A minibinder for the acyl-CoA-binding protein of Deinococcus

Let us begin with a phenylalanine. It sat in a helix of our target, the acyl-CoA-binding protein of Deinococcus, with a second phenylalanine on the loop beside it, and facing them was a helical minibinder of 90 residues. All the structures and outcomes here came from computation, and none from experiment.

The target sequence was: MTSDIQAAFVRAQQDAQTLSKKPSNDVMLRLYALYKQGSGGDAGTERPGGFDFVGAAKYDAWDALRGKSTEDAQREYIELVRSLQAGS

The binder started as: SMSEPEKFVQRLREALAALRADPSDENMERLKNLSIELHFYLEPHNDRLAKRFVQALKDLGSGDLEPLFKAQPAFEKIIEEKAAAEEAAQ

The predicted pose of the binder on its target:
């Protein structure tokens, strides 16, 4: 049910804050991107430029998910957090 | 035996030296990866070093990196002050 996914998505966000091992940069960017896509859909049109490496990396990771439904992004977020917990 | 901020400054020192000697895409990517790592793992802990470095990058805009090279002594000083404070607290 859709409400079950929403509850699991919120719980996964809380669980991501308590991971015992720090994930790689790529995994952290993917967690961020799935959270944004699952919460608000596609990225906007303005990409940070210059030496704003963090802003650009976050935008690029989010923009790569363009077109993914919020529900699919939420499922992938939940699955990624669970896999990180199992690998801890 | 080095703390996480000390390890970061050592890696930053090496990355900046490499970039100054050879401003290649590879050396820029090295700096980018350090910036992302700092953001996710040090900045959330309100670390002075992380906050100062990330802000310095944002302040450069699309200009050259020379102001960042000139700011390196400030990053080193933050580490020295932190080490001195930790030693005084023992």
């Amino acid at each position: 049910m859709t409400s079950d996914i929403q509850a699991a998505f919120v719980r996964a966000q809380q669980d991501a804050q308590t991971l015992s091992k720090k994930p790689s940069n790529d995994v952290m960017l993917r967690l961020y991107a799935l959270y944004k896509q699952g919460s608000g859909g596609d990225a906007g049109t303005e990409r940070p430029g210059g030496f704003d490496f963090v802003g650009a990396a976050k935008y690029d990771a989010w923009d790569a998910l363009r077109g993914k439904s919020t529900e699919d992004a939420q499922r992938e977020y939940i699955e990624l957090v669970r896999s990180l917990q199992a690998g801890s | 035996s080095m703390s996480e901020p000390e390890k970061f400054v050592q890696r930053l020192r090496e990355a900046l030296a490499a970039l100054r000697a050879d401003p290649s895409d590879e050396n820029m990517e090295r700096l980018k990866n350090l910036s992302i790592e700092l953001h996710f793992y040090l900045e959330p802990h309100n670390d002075r070093l992380a906050k100062r470095f990330v802000q310095a990058l944002k302040d450069l805009g699309s200009g050259d990196l020379e102001p960042l090279f000139k700011a390196q002594p400030a990053f080193e000083k933050i580490i020295e002050e932190k080490a001195a404070a930790e030693e005084a607290a023992q």

That first phenylalanine was target Phe53, surrounded by binder Met28, Leu31, Lys32, Ser35 and Leu57. Its neighbour Phe51 met the end of the binder's third helix, while the binder's second helix ran past target Asn25, Met28, Leu29, Val54 and Lys58. Each mutant was made from the current lead, the best design so far, and compared with it.

H39N was the first mutation, and predicted affinity fell. Binder His39, in the second helix, had rested against target Val54 and Lys58 and hydrogen-bonded to the lysine. Asparagine kept the bond and the valine contact but no longer lay against Lys58. Binder Phe40 picked up that contact, apparently without making up for the missing histidine ring.

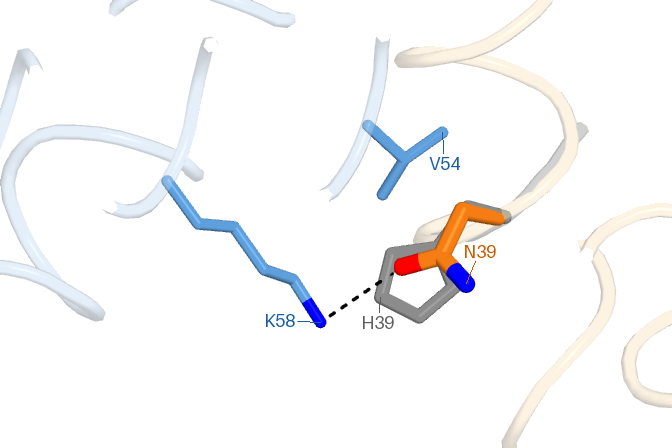
H39N is shown with the old side chain in gray, the new one in orange, and target Val54 and Lys58 in blue. The close-ups each come from a single predicted structure, whose polar contacts are dashed; the text follows the consensus of the predictions, so the two can differ.

When F40D was set against the current lead, the computed advantage went to the lead by a wide margin. Binder Phe40, also in the second helix, had covered target Met28 and Leu29. With aspartate, the binder could not be placed reliably, plausibly because a short, charged side chain was a poor partner for those hydrophobic residues.

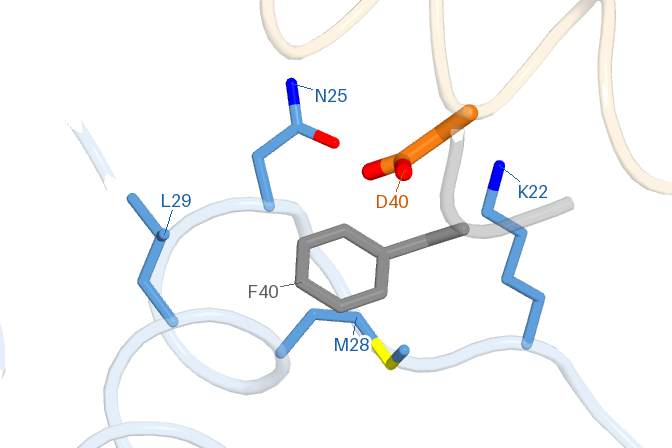
F40D is shown with target Lys22, Asn25, Met28 and Leu29.

H39D was predicted to be very unfavorable for binding. You might have expected an acid to pair with target Lys58, but no convincing bound arrangement emerged. Aspartate probably gave up the histidine's packing while bringing a charge close to target Val54.

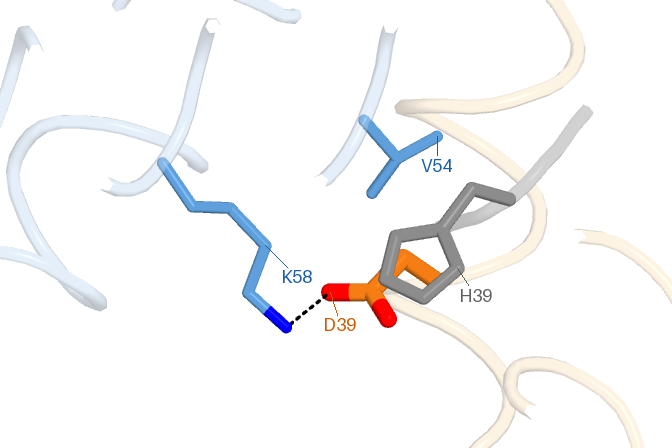
H39D is shown beside target Val54 and Lys58.

The I36Y mutant's modelled affinity appeared far lower than the current lead's. Binder Ile36 had reached from the second helix to target Asn25, Leu29 and Ala57. The mutant's position on the target was uncertain, and a reasonable guess was that tyrosine needed more room than this spot offered.

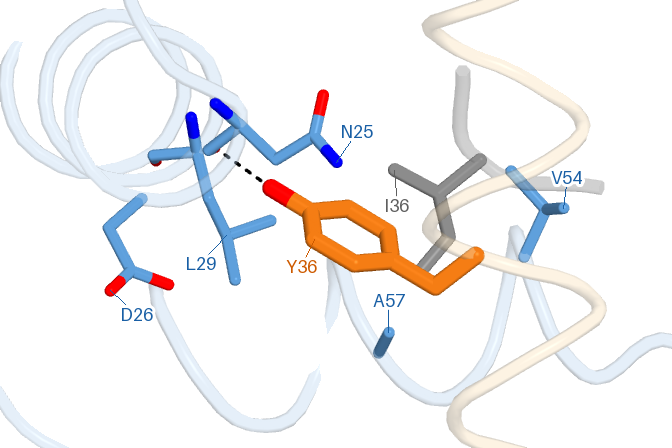
I36Y is shown among target Asn25, Asp26, Leu29, Val54 and Ala57.

With F40M, the binder's predicted affinity dropped. Methionine was still hydrophobic, yet it gave no dependable model of the complex. The penalty was smaller than with aspartate, suggesting that hydrophobicity helped against target Met28 and Leu29 but that the shape of phenylalanine mattered too.

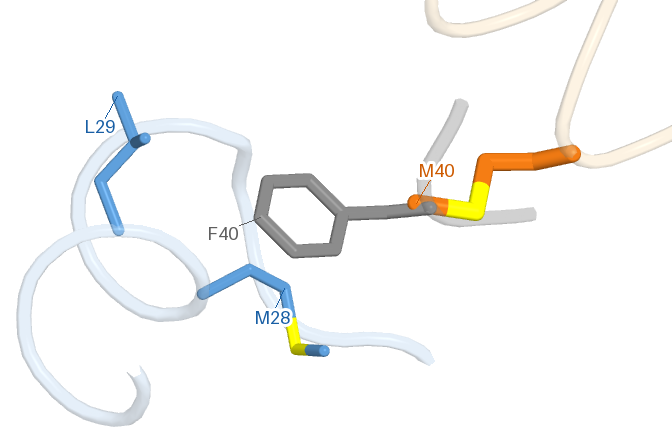
The F40M mutant is laid onto the earlier design's pose, beside target Met28 and Leu29.

Y41T against the current lead was a tie in computed binding. Binder Tyr41, in the second helix, had touched target Lys22, Pro23 and Met28 and hydrogen-bonded to the Pro23 backbone. Threonine only grazed Lys22, so those contacts seemed dispensable. A tie did not replace the lead, and tyrosine stayed.

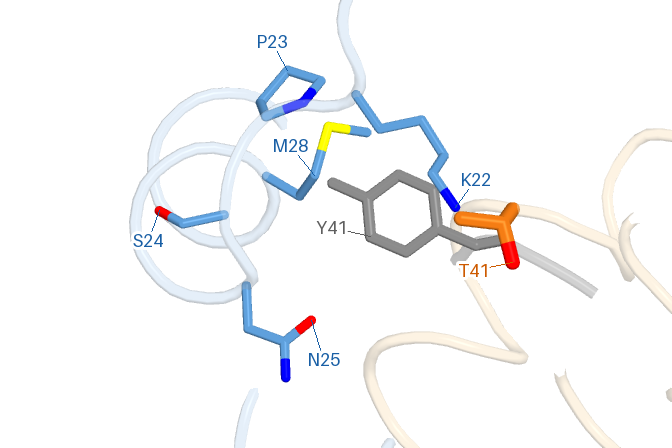
Y41T is shown with target Lys22, Pro23, Ser24, Asn25 and Met28.

K32L was strongly unfavorable for predicted binding. Binder Lys32, in the second helix, had lain against target Phe53, and the leucine mutant could not be positioned with confidence. Lysine may have offered the ring a slender carbon chain, with its charge left in water, in a way branched leucine could not copy.

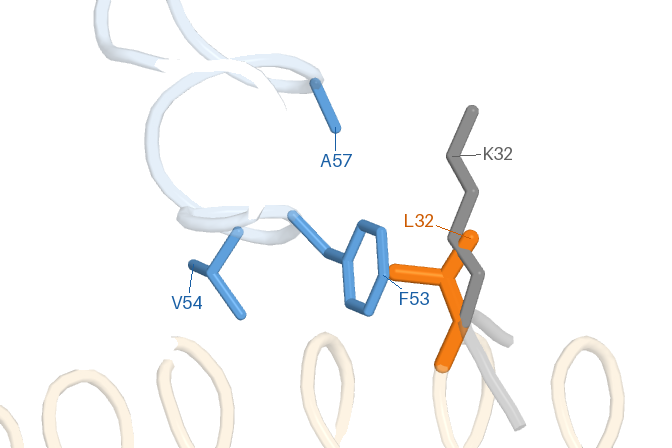
K32L is shown near target Phe53, Val54 and Ala57.

For G63I, expected affinity came out far below that of the current lead. Binder Gly63, in the loop between the third and fourth helices, had only brushed target Phe51. Isoleucine left the complex ill defined, perhaps because the turn needed the backbone freedom of glycine.

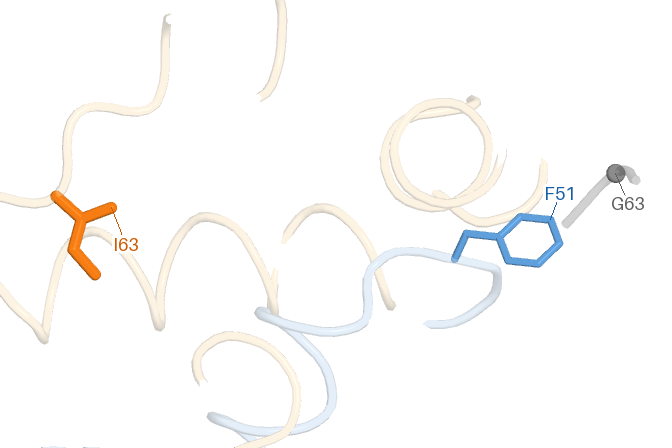
The G63I mutant is laid onto the earlier design's pose, near target Phe51.

The binder was next modified through L60A, and its predicted affinity rose. Binder Leu60, at the end of the third helix, had contacted target Phe51, and alanine still did. The smaller side chain may have let that target loop settle more comfortably, though the contacts alone did not explain the gain. This mutant became the current lead.

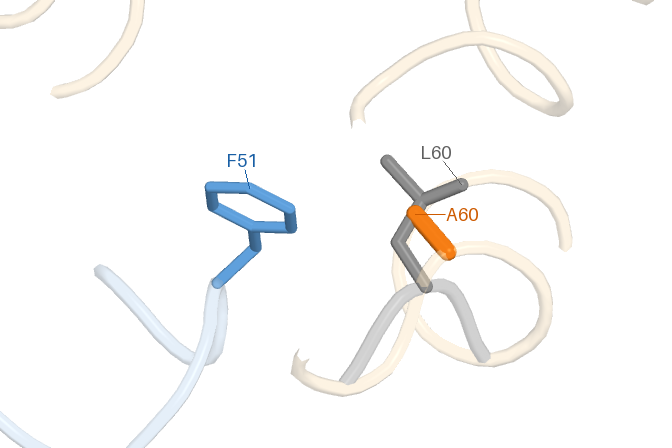
L60A is shown beside target Phe51.

Between E6Q and the current lead, computed binding heavily favored the lead. Neither glutamate nor glutamine at this first-helix position made lasting contact with the target. Elsewhere, binder Ser35 lost target Phe53, binder Ala60 lost target Phe51, and the backbone hydrogen bond from binder Gly61 to Phe51 disappeared. Binder Ile36, Phe40 and Lys58 gained contacts with target Val54, Tyr32 and Asp52, respectively, which seemingly could not compensate for a looser hold on the phenylalanines.

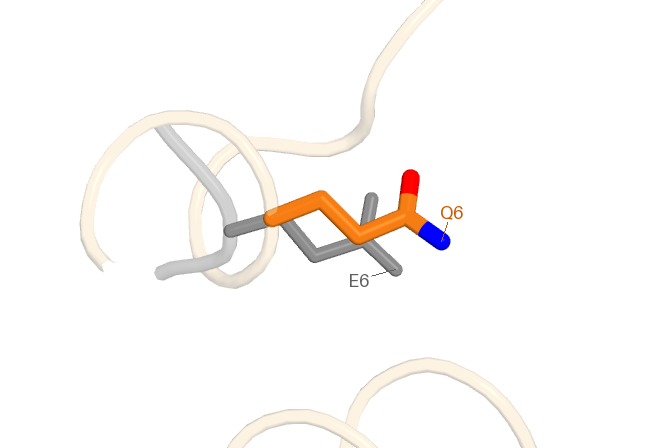
E6Q is shown with the old binder laid onto the new pose and no target residue close enough to draw.

M28A was computed to be highly unfavorable for binding. In the current lead, binder Met28 reached from the second helix to target Phe53. Alanine yielded no trustworthy complex, probably because it removed part of the wall around that ring.

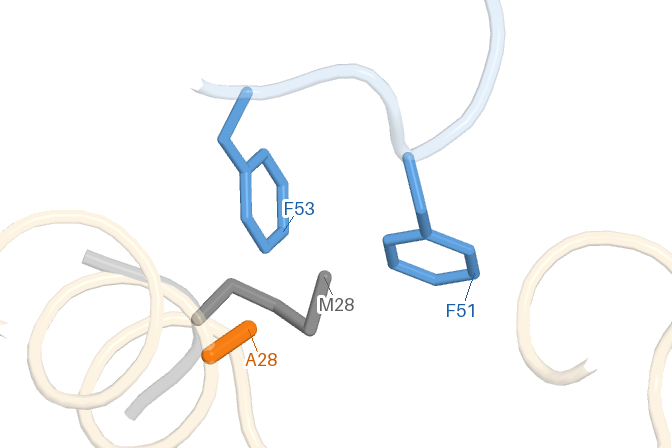
M28A is shown with target Phe51 and Phe53.

The L31Y mutant's predicted affinity looked much lower than the current lead's. Tyrosine at this second-helix position still touched target Phe53, as leucine had, but binder Ser35 and Leu57 lost the ring, and binder Tyr41 lost its hydrogen bond to target Pro23. Although binder Lys58 gained target Asp52, the extra bulk seemed to have nudged Phe53 out of its seat.

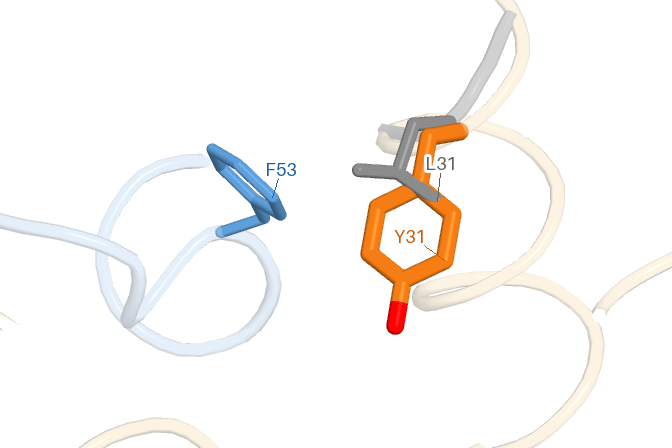
L31Y is shown beside target Phe53.

With K77A, the binder's modelled affinity rose sharply. This fourth-helix position had no steady contact with the target before or after, so the effect was presumably indirect. Binder Glu37 gained a backbone hydrogen bond with target Asn25, binder Glu43 formed a salt bridge with target Lys58, and binder Val54 met the target's own Val54. Meanwhile, binder Tyr41 lost its contact with target Lys22 and its bond to Pro23, and binder Ala60 left target Phe51. Why the interface shifted was unclear. This mutant, carrying L60A as well, became the current lead.

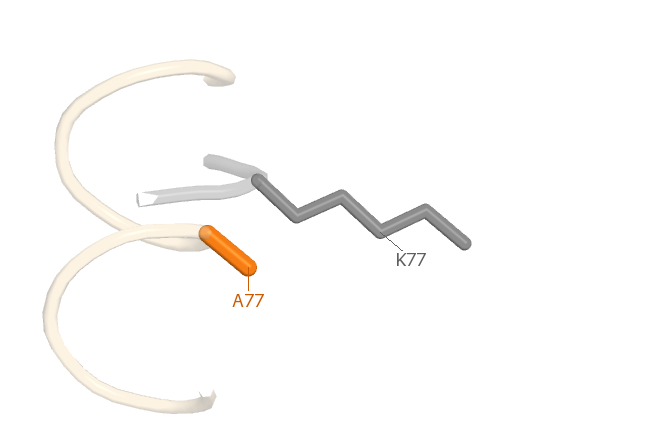
K77A is shown with the old binder laid onto the new pose and no target residue near enough to draw.

D47E and the current lead finished about level in predicted binding. Neither acid at this third-helix position engaged the target, and lengthening the side chain preserved its charge. Aspartate was retained.

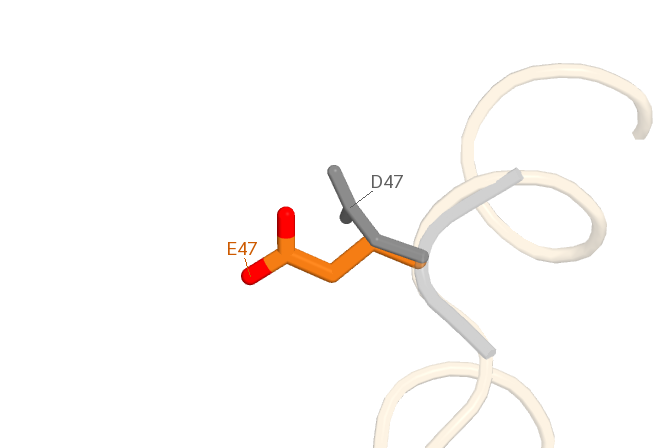
D47E is shown with no target residue close enough to appear.

F40Y was unfavorable for modelled binding. Tyrosine kept the packing against target Met28 and Leu29 and added a backbone hydrogen bond with target Lys22, but gave up target Lys58. Binder Asn33 and Glu37 also lost their bonds to target Asn25, and binder Ile36 lost Leu29. Accommodating the hydroxyl may have displaced the second helix.

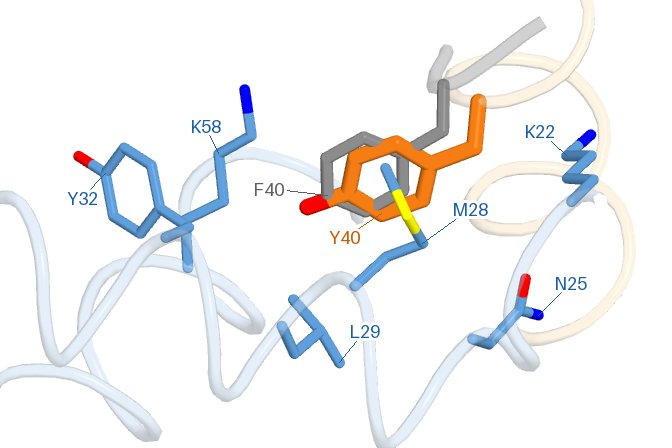
F40Y is shown among target Lys22, Asn25, Met28, Leu29, Tyr32 and Lys58.

H39N came up again, now on top of L60A and K77A, and its predicted affinity seemed about the same as the current lead's. Asparagine kept target Val54 but lost both the packing and the hydrogen bond with target Lys58. Perhaps the salt bridge from binder Glu43 to that lysine had made histidine less important than before. The lead kept His39.

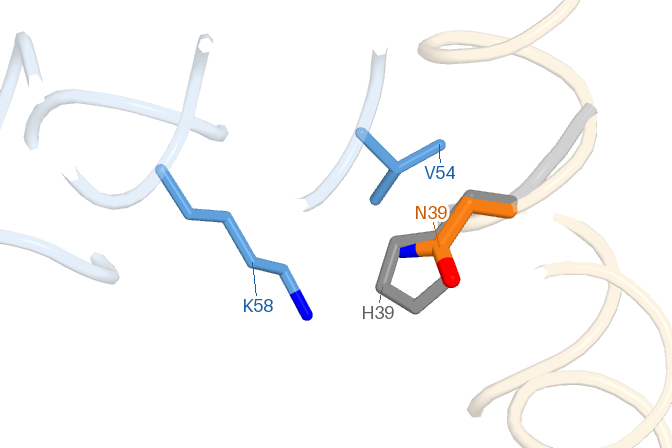
H39N is shown next to target Val54 and Lys58.

When the binder was changed through F53L, its computed affinity fell steeply. This was the binder's own Phe53, in the third helix, which had only skimmed target Val54, and leucine made no stable contact. So small a loss hardly explained the result, and the ring may instead have supported the binder's fold.

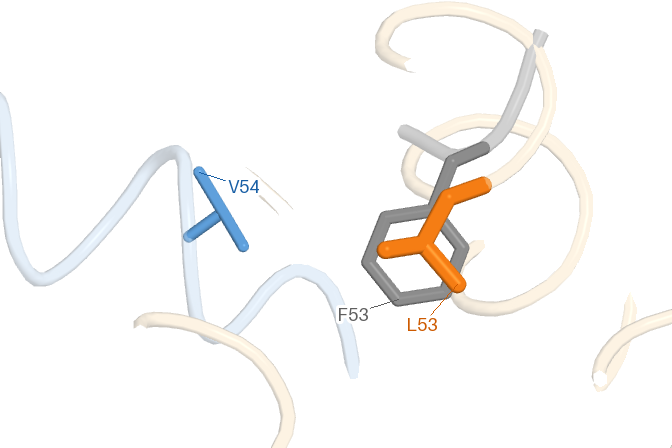
The binder's F53L is shown with target Val54.

N46S versus the current lead was a draw in expected binding. Neither of these small polar residues held on to the target from the loop after the binder's second helix, and asparagine remained.

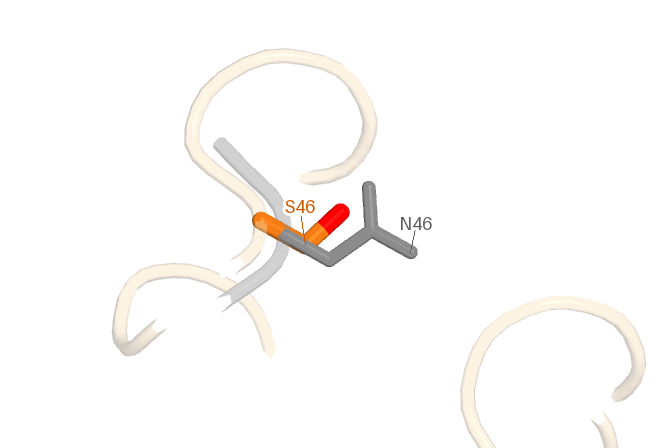
N46S is shown with no target residue within drawing distance.

A56V was predicted to be roughly neutral for binding. This third-helix position made no persistent target contact with either side chain and apparently had room for valine. The mutation was not carried forward.

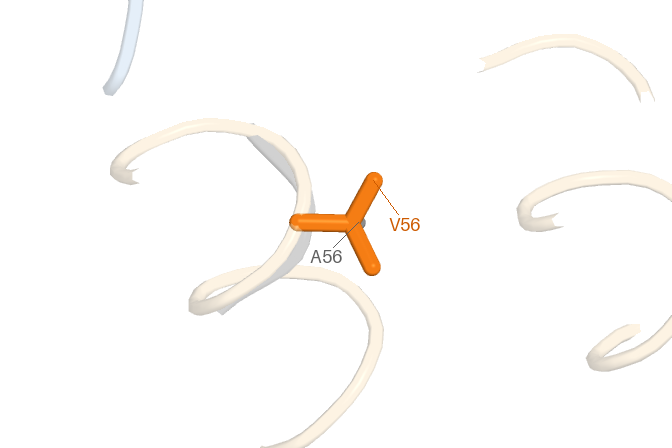
A56V is shown without any target residue near enough to include.

The best design overall therefore carried L60A and K77A. Its interface was modelled with confidence, and it was predicted to bind far better than the starting design.

Its sequence was: SMSEPEKFVQRLREALAALRADPSDENMERLKNLSIELHFYLEPHNDRLAKRFVQALKDAGSGDLEPLFKAQPAFEAIIEEKAAAEEAAQ

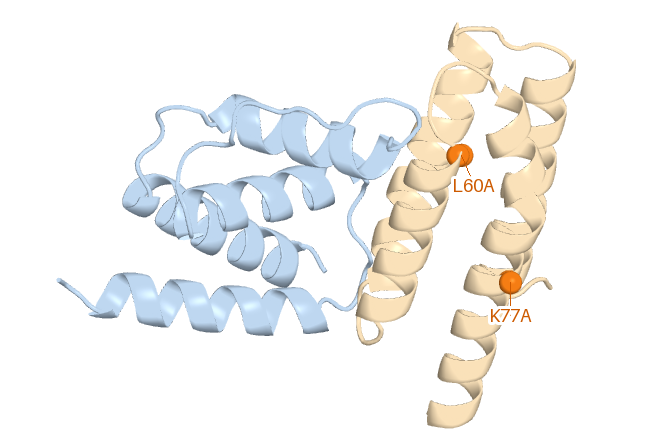
The final complex is shown with the target in pale blue, the binder in pale orange, and the L60A and K77A side chains as orange spheres.

So what did this target want? The predictions favored a fitted pocket for target Phe53, lined by binder Met28, Leu31, Lys32, Ser35 and Leu57, with long, flexible side chains at 28 and 32 and leucine rather than tyrosine at 31. Target Phe51 was held by binder Met28, Leu65 and Leu68 and the backbone of Gly61, and nearby the models preferred alanine at binder position 60 and glycine at 63.

Along the second helix, they favored compact, hydrophobic Ile36 and the plain aromatic ring of Phe40 over the target's Met28 and Leu29 patch. Polar partners flanked these, with binder Asn33 and Glu37 at target Asn25, and binder His39 and Glu43 at target Lys58. The predictions argued against aspartate at binder positions 39 and 40, and against tyrosine at 31, 36 and 40. Beyond the main contacts, they favored keeping the binder's Glu6 and Phe53 and placing alanine at 77.